The nanobody covers a surface of loops on a pentapeptide repeat-containing protein from an Actinomycetes bacterium, where tryptophans and a phenylalanine lie among charged and small polar residues. All structures and effects on binding here are predicted by computation, with no experimental measurement behind them.

Target sequence: MDSSIDLNGGQLASRDFSGADLSNADLSSSNLWRANLCEVDLSGANLCRAFLCEVDLTGANLSNADLSGADLWSANLTGANLSGATLTGANMSGSNLEGAILPHNFGKIDSWSAGAWPTTLWPEGYGPVS

Starting nanobody: QVQLVESGGGLVQAGGSLRLSCAASGSTFNLHPDGWYRQAPGKQREVVATSLGGGRAEYADSVKGRFTISRDNDKNTVDLQMNNLKPEDTADYYCRAIQFLGPGLGDTYWGQGTQVTVSS

The predicted pose of the binder on its target:
Amino acid sequence: MDSSIDLNGGQLASRDFSGADLSNADLSSSNLWRANLCEVDLSGANLCRAFLCEVDLTGANLSNADLSGADLWSANLTGANLSGATLTGANMSGSNLEGAILPHNFGKIDSWSAGAWPTTLWPEGYGPVS
Amino acid sequence: QVQLVESGGGLVQAGGSLRLSCAASGSTFNLHPDGWYRQAPGKQREVVATSLGGGRAEYADSVKGRFTISRDNDKNTVDLQMNNLKPEDTADYYCRAIQFLGPGLGDTYWGQGTQVTVSS
């Protein structure tokens, strides 16, 4: 069953998707290392276990996206919309979330460590709950 | 297997400079070289500097303005330029990298260390 763009397992590192409509796309397990996803529409997208290290997601729409198990090490999520997103088990170390809208009840930060170096830049009023 | 090899340590007089280099080899898929740590005799290992994407770097307060971290992703190296060295900087210096293995899991690699001795 496929009603959206299927890029499962894709080799997409350093690609420029800025401003693209990837809503509901299947990007699970894809390699998006250092991709430009600035202002991309990823609403409802499947990013489960994707490799998003050093990605530019500035201003991206990630509402209702599945980021469970994703590696967001050092990702730029400044101003991104993560409302309704799933971040269970994601690695958020070193990411920049300033100005981002986080999911309701966000309390789990990454799968590796809480509060460790490198420092994650949280939006005002958020951060590791432990 | 991931192997981290540090180099550049040695004996230097106070006020001097050293450049440490860390090279990663082996199975480096999704390996995040995050920076340099040090351990002085009888003390716990502490973070010195980390290098992040977008040119962002973080430094321990004790080394700010004296140390500069740089990363070369093409060579898989992380270097630490240490200027105006002080006897308090004497320690074994370790490079660290993290390879993400999935939710709730991390695999951390350390180099064997390179010794820095700063004489007064």
């Amino acid at each position: 069953m496929d009603s959206s763009i299927d890029l499962n397992g894709g080799q997409l590192a350093s690609r420029d998707f800025s401003g693209a409509d990837l809503s509901n796309a299947d990007l699970s397990s894809s390699n998006l290392w250092r991709a430009n996803l600035c202002e991309v529409d990823l609403s409802g997208a499947n990013l489960c276990r994707a490799f998003l290290c050093e990605v530019d997601l500035t201003g991206a729409n990630l509402s209702n996206a599945d980021l469970s198990g994703a590696d967001l090490w050092s990702a730029n999520l400044t101003g991104a919309n993560l409302s309704g997103a799933t971040l269970t088990g994601a690695n958020m170390s070193g990411s920049n979330l300033e100005g981002a809208i986080l999911p309701h009840n966000f309390g789990k930060i990454d799968s590796w460590s809480a509060g460790a170096w490198p420092t994650t830049l949280w939006p005002e009023g958020y951060g590791p709950v432990s | 297997q991931v192997q981290l090899v540090e180099s550049g340590g040695g004996l230097v007089q106070a006020g001097g400079s050293l450049r440490l280099s860390c090279a990663a080899s082996g199975s480096t898929f999704n390996l995040h070289p995050d920076g340099w740590y040090r351990q002085a005799p009888g003390k716990q290992r502490e973070v010195v500097a980390t290098s992040l994407g977008g040119g962002r770097a973080e430094y321990a307060d004790s080394v700010k303005g004296r140390f500069t971290i740089s990363r070369d992703n093409d060579k898989n190296t992380v270097d630490l330029q240490m200027n105006n060295l002080k006897p308090e900087d004497t320690a074994d210096y370790y490079c660290r990298a993290i390879q993400f293995l999935g939710p709730g899991l991390g695999d951390t690699y350390w180099g064997q260390g390179t010794q820095v001795t700063v004489s007064s």

Residues are numbered sequentially along each chain, not by an antibody scheme, and all mutations are in the binder. At the start, the binder's CDR1 lies against the target's Phe51, Asp71 and Trp73, CDR2 reaches Trp117 through Leu121, and CDR3 touches Gly69, Asn91 and Trp112.

Round 1 changes arginine 56 to lysine, in CDR2, and is predicted to diminish binding. The arginine hydrogen-bonds to the backbone of the target's Gly94 and Thr119 and rests against its Leu121. The variant yields no reliable pose. Lysine keeps the positive charge, but its single amine probably cannot bridge two backbone sites as arginine's broad guanidinium group does.

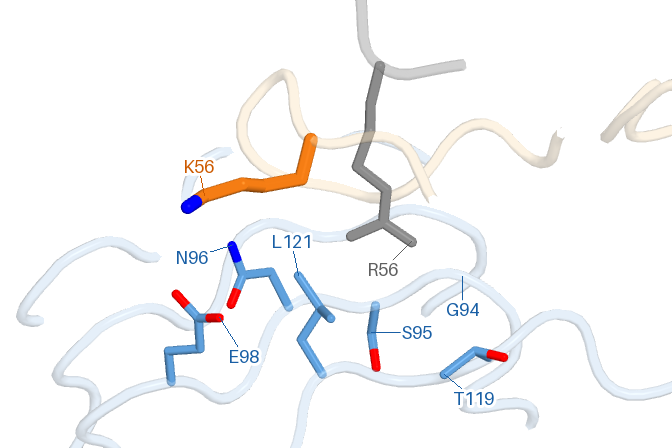
Arginine 56 to lysine near the target's Gly94, Thr119 and Leu121, with the old side chain gray, the new one orange and target residues blue. In every panel, a dashed line is a polar contact in that particular model; a bond that most other predictions lack is treated as absent in the text.

Round 2 combines threonine 50 to serine, arginine 56 to tyrosine and isoleucine 98 to lysine, and is computed to be unfavorable. In the starting design, Thr50 in CDR2 leans on the target's Trp117, and Ile98 in CDR3 on its Trp112. The mutations remove a methyl group from one contact, put a charge at the other and again replace the bridging arginine. The complex cannot be modelled with confidence, and any of the three could be responsible.

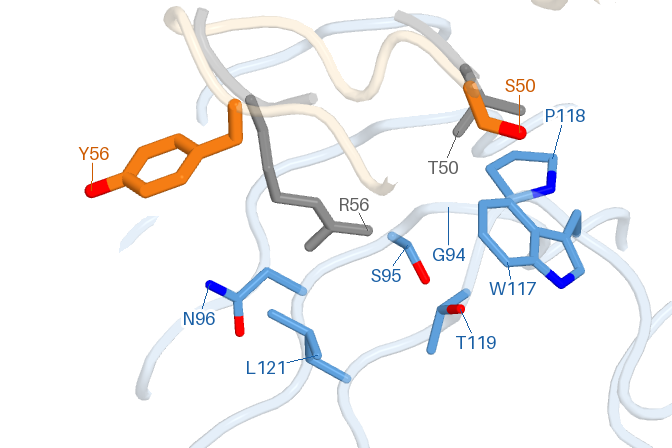
Arginine 56 to tyrosine and threonine 50 to serine, overlaid on the earlier pose near the target's Gly94, Trp117 and Thr119.

In round 3, arginine 96 to tyrosine is predicted to diminish binding. This CDR3 arginine donates a hydrogen bond to the backbone of the target's Trp117. No dependable pose emerges for tyrosine, whose rigid ring may be unable to place a donor in the same spot.

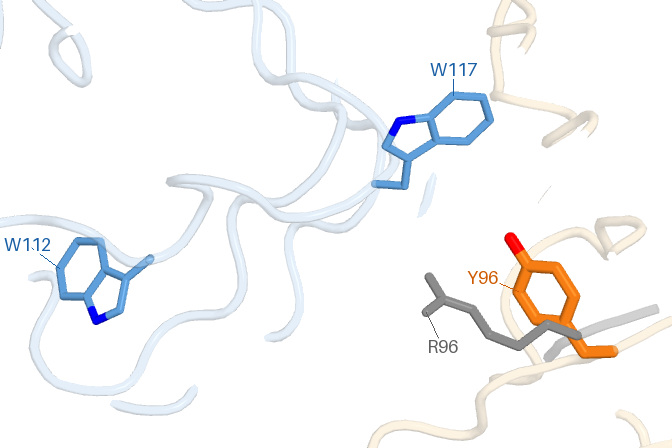
Arginine 96 to tyrosine beside the target's Trp112 and Trp117.

Round 4 makes threonine 50 to aspartate, glycine 53 to alanine and glycine 104 to aspartate, a set computed to be unfavorable. The backbone of the binder's Gly53 hydrogen-bonds to the target's Ser74, while Gly104 in CDR3 has no lasting contact. The variant's placement is uncertain. A carboxylate in place of Thr50 could be costly against the target's Trp117 ring, but the three effects cannot be separated.

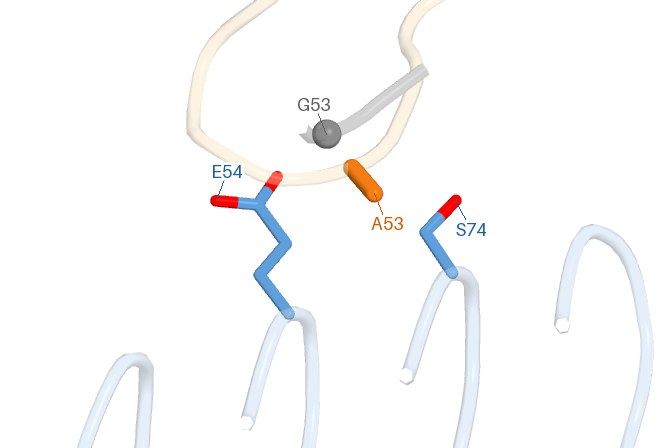
Glycine 53 to alanine near the target's Glu54 and Ser74.

Phenylalanine 29 to tryptophan, threonine 50 to aspartate and glycine 102 to asparagine, together in round 5, are predicted to diminish binding. The binder's Phe29 in CDR1 lies against the target's Phe51, and Gly102 in CDR3 only grazes its Arg49. Again no trustworthy pose results. Aspartate 50 is shared with the previous round, though the larger ring or the loss of a flexible glycine might also contribute.

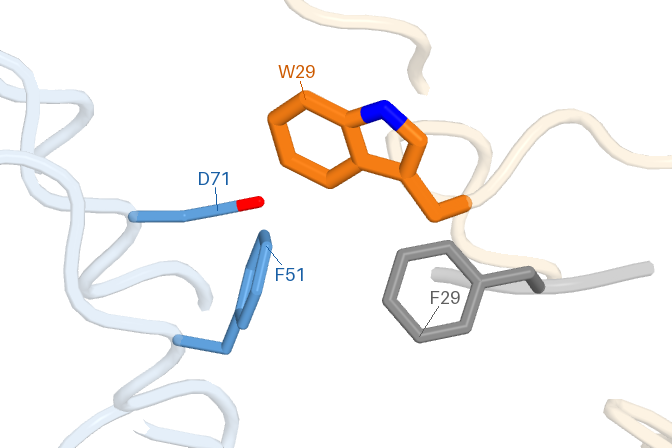
Phenylalanine 29 to tryptophan near the target's Phe51 and Asp71.

Round 6 alters CDR2 with threonine 50 to valine, leucine 52 to histidine and glycine 53 to isoleucine, and the result is computed to be unfavorable. The binder's Leu52 normally sits against the target's Trp73 and Pro118, a nonpolar setting that may suit histidine poorly. Isoleucine also adds considerable bulk next door. Without a credible pose, these explanations remain tentative.

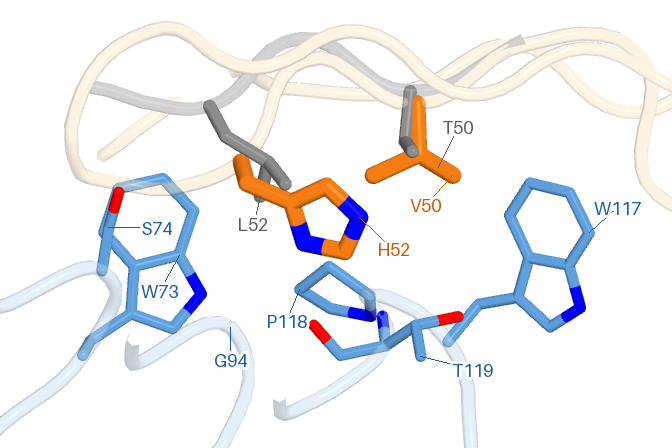
Leucine 52 to histidine and threonine 50 to valine, overlaid on the earlier pose near the target's Trp73, Trp117 and Pro118.

Round 7 tests arginine 96 to asparagine, which is predicted to diminish binding. As with tyrosine, the binder has no well-defined placement. Asparagine can donate hydrogen bonds, but it is short and neutral, so the two results suggest that arginine's reach or charge matters for engaging the target's Trp117 backbone in this design.

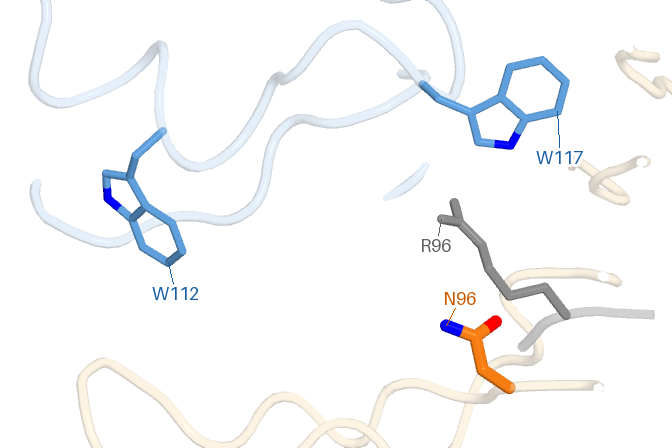
Arginine 96 to asparagine beside the target's Trp112 and Trp117.

In round 8, glycine 53 to alanine on its own is predicted to boost binding. The backbone hydrogen bond to the target's Ser74 stays, and the new methyl group touches its Glu54, apparently filling a small gap. The setback in round 4 therefore probably involved the accompanying aspartates. This variant replaces the starting nanobody as the best design so far.

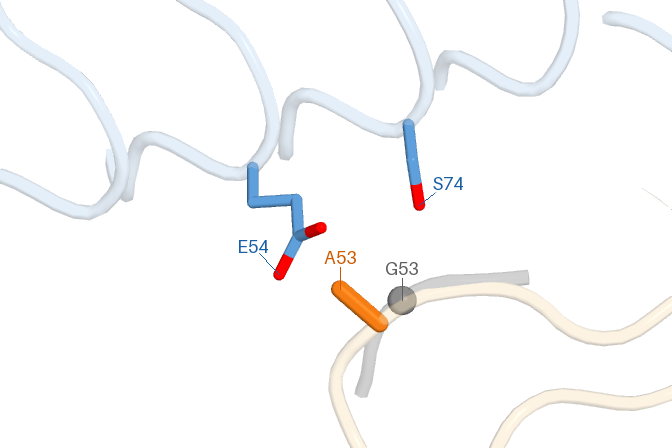
Glycine 53 to alanine, shown with the target's Glu54 and Ser74.

Round 9 adds arginine 56 to leucine, tyrosine 59 to arginine and glycine 106 to tyrosine, and is computed to be strongly unfavorable. Before mutation, the binder's Tyr59 only brushes the target's Trp117, and Gly106 its Trp112. The variant has no convincing pose. Leucine cannot make Arg56's hydrogen bonds, which makes it the likeliest cause, though it is not tested alone.

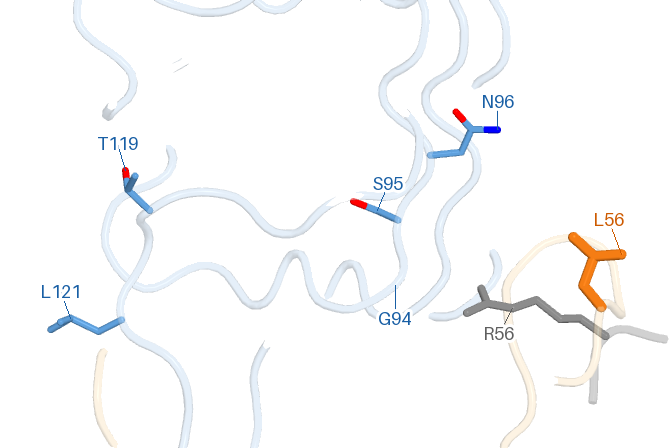
Arginine 56 to leucine near the target's Gly94, Thr119 and Leu121.

Round 10 brings asparagine 30 to methionine, glutamate 58 to aspartate and glycine 106 to arginine, which together are predicted to boost binding. In CDR1, Met30 gives up hydrogen bonds to the target's Trp33 and Asp71 and lies against its Asn31, Trp33 and Phe51. In CDR2, the shorter Asp58 still touches the target's Trp117 and hydrogen-bonds to both the backbone and side chain of its Thr119. In CDR3, Arg106 forms a salt bridge with the target's Asp71.

The pose also shifts. The binder's His32 leaves the target's Cys53 and Asp71 to hydrogen-bond with its Arg34 and Glu54. The binder's Thr50 gains a hydrogen bond to the target's Trp117, and Phe29 loses contact with the target's Phe51. The nonpolar contacts and the charge pair are plausible gains, but the credit belongs to the set. All three mutations enter the best design so far.

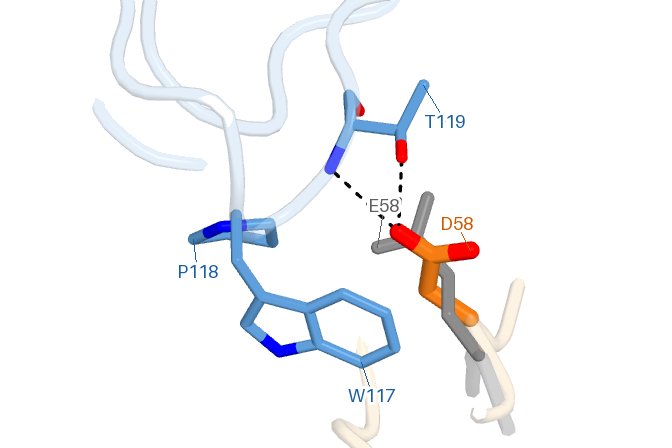
Glutamate 58 to aspartate beside the target's Trp117, Pro118 and Thr119.

Arginine 56 to glutamate, in round 11, is predicted to diminish binding sharply. The arginine now hydrogen-bonds to the backbone of the target's Gly94, Ser95 and Thr119. The variant cannot be placed reliably. Glutamate offers acceptors where the target's carbonyls presumably need donors, which fits the poor showing of every replacement tried here.

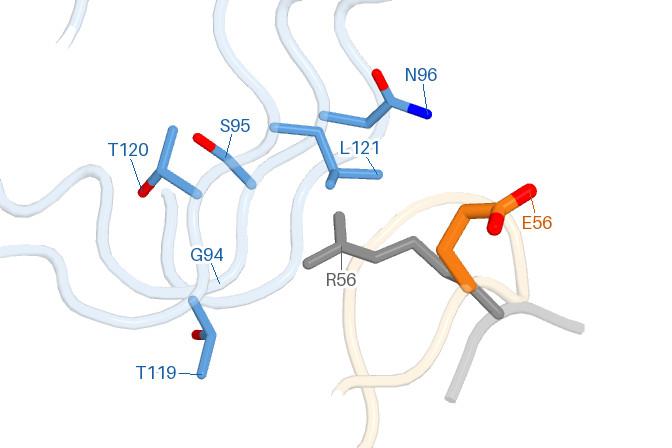
Arginine 56 to glutamate near the target's Gly94, Ser95 and Thr119.

Round 12 changes glycine 104 to phenylalanine and is computed to leave binding about the same. Where glycine has no stable contact, phenylalanine spreads over the target's Gly69, Ala70, Asp71 and Asn91, and its backbone hydrogen-bonds to Asp71. Meanwhile the binder's Phe100 loses contact with the target's Trp33, which may offset the gain. The mutation is not kept in this round.

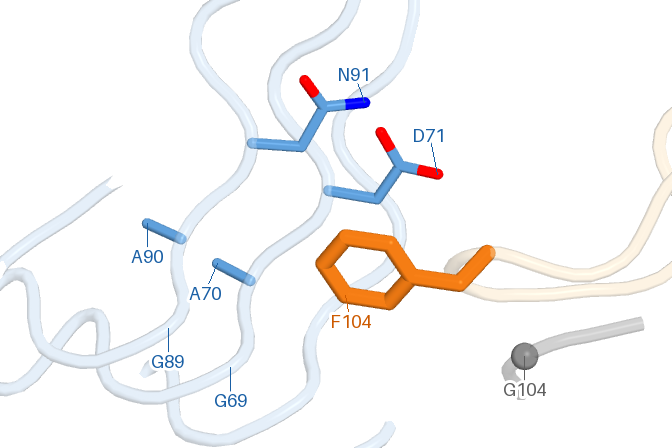
Glycine 104 to phenylalanine over the target's Gly69, Ala70, Asp71 and Asn91.

Round 13 joins glycine 104 to phenylalanine with aspartate 34 to glutamate and isoleucine 98 to leucine, and the trio is computed to be favorable. Phe104 makes the same contacts as in round 12. Leu98 rests on the target's Trp73, as the isoleucine does by this stage, and Glu34 in CDR1 only skims the target's Trp73 and Trp117.

Elsewhere, the binder's Leu52 gains contact with the target's Trp73, and the Leu31 backbone hydrogen-bonds to the target's Arg34. The binder's Met30, His32 and Phe100 lose contacts with the target's Asn31, Arg34 and Trp33, respectively. Since Phe104 alone is neutral, one or both companions seem to be needed, perhaps to adjust the fit around Trp73, though their own contacts explain little. This becomes the best design so far.

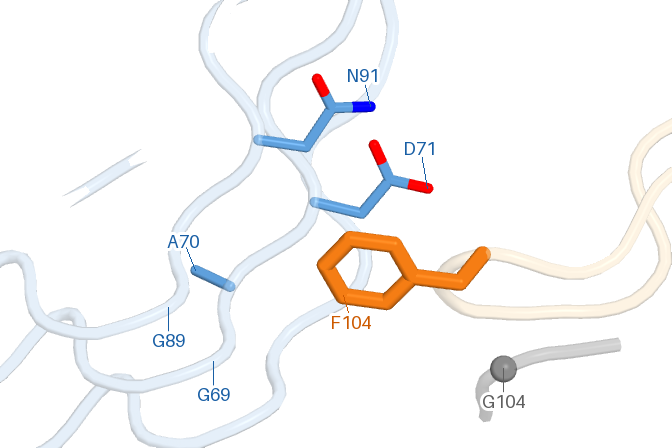
Glycine 104 to phenylalanine near the target's Gly69, Asp71, Gly89 and Asn91.

In round 14, leucine 31 to tyrosine, leucine 52 to asparagine and glycine 102 to histidine are predicted to diminish binding greatly. The binder's Leu31 engages the target's Arg34 through its backbone, and Gly102 has only slight contact with the target's Phe51 and Asp71. No firm pose is found. Asparagine plausibly fits the target's Trp73 and Pro118 less well than leucine, but the two new rings could also interfere.

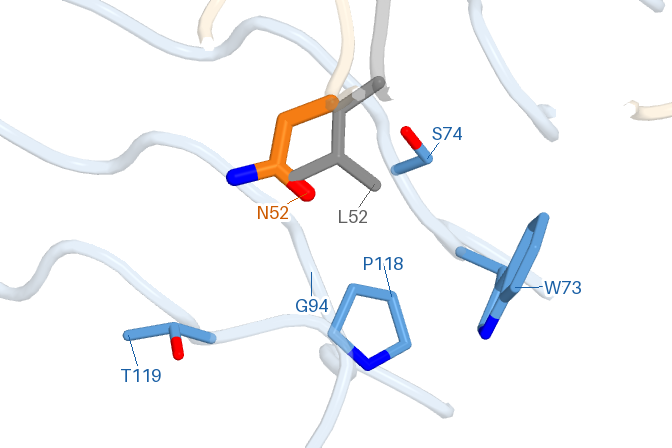
Leucine 52 to asparagine near the target's Trp73, Ser74 and Pro118.

Round 15 makes leucine 52 to glutamine, aspartate 58 to asparagine and tyrosine 59 to leucine, and is computed to be highly unfavorable. Gln52 still touches the target's Pro118 and gains a hydrogen bond to its Ser74, but leaves its Trp73. Asn58 keeps both hydrogen bonds to the target's Thr119, though it loses its charge and no longer packs against that residue. Position 59 stays marginal. The lost tryptophan contact may matter, but these modest changes do not fully explain so large a drop.

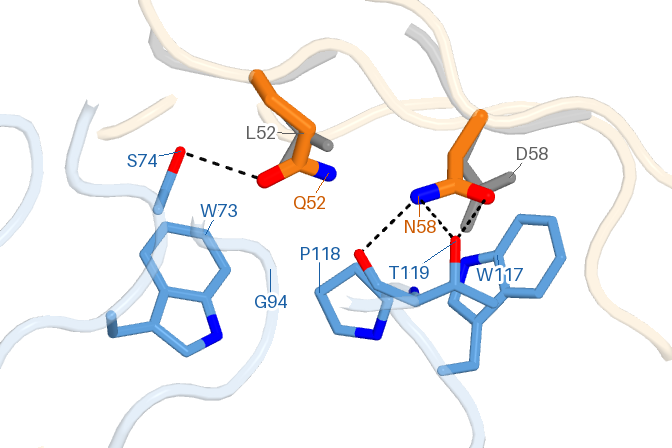
Aspartate 58 to asparagine and leucine 52 to glutamine near the target's Trp73, Ser74, Pro118 and Thr119.

Round 16 tries methionine 30 to tryptophan, proline 103 to phenylalanine and phenylalanine 104 to histidine, and is predicted to diminish binding. Trp30 keeps the contacts with the target's Trp33 and Phe51 and adds its Asn31. Phe103, however, finds no steady partner, whereas the proline rests on the target's Phe51. His104 hydrogen-bonds to the target's Gly69 backbone and touches its Asp71, but loses Ala70, Asn91 and the backbone bond to Asp71. The binder's Leu52 also leaves the target's Trp73. Together, these losses probably outweigh the gains.

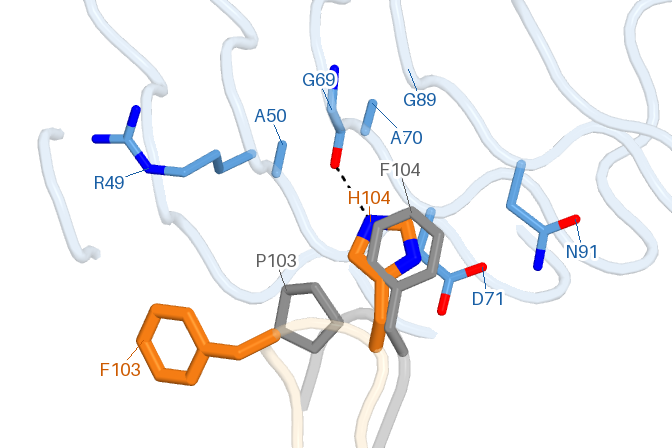
Phenylalanine 104 to histidine and proline 103 to phenylalanine near the target's Arg49, Gly69, Asp71 and Asn91.

The best design overall comes from round 13 and carries Met30, Glu34, Ala53, Asp58, Leu98, Phe104 and Arg106. It is predicted to bind far better than the starting nanobody, with moderate confidence in the modelled interface.

Final nanobody: QVQLVESGGGLVQAGGSLRLSCAASGSTFMLHPEGWYRQAPGKQREVVATSLAGGRADYADSVKGRFTISRDNDKNTVDLQMNNLKPEDTADYYCRALQFLGPFLRDTYWGQGTQVTVSS

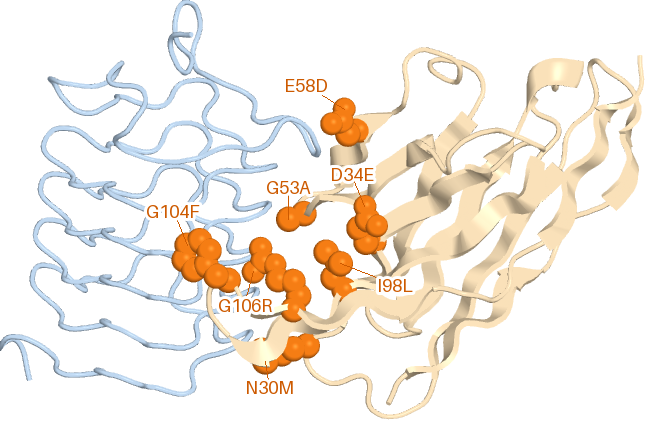
The whole final complex, with the target pale blue, the binder pale orange and the side chains that differ from the start as orange spheres.

The predictions favor a binder that covers the target's aromatic rings with nonpolar side chains and meets its exposed backbone with hydrogen bonds. The clearest single-position preferences are arginine at binder position 56, bridging the target's Gly94 and Thr119, and a small alanine at 53, beside its Glu54. Arginine at 96 also outperforms both replacements in the starting design, although its hydrogen bond is not among the final contacts.

Other preferences rest on combined mutations or on the modelled contacts. The binder's Leu52, Leu98 and Phe100 cover the target's Trp73, Met30 and Pro103 cover its Phe51, and Thr50 and Asp58 hold its Trp117 and Thr119. The binder's Arg106 and framework Arg71 pair with the target's Asp71 and Glu54, respectively. Phe104 lies near the target's Asp71 but brings no predicted gain alone. The computed results argue against replacing Arg56, even with lysine, and, less directly, against polar residues at 52, substitutions at 50 and a large side chain at 53.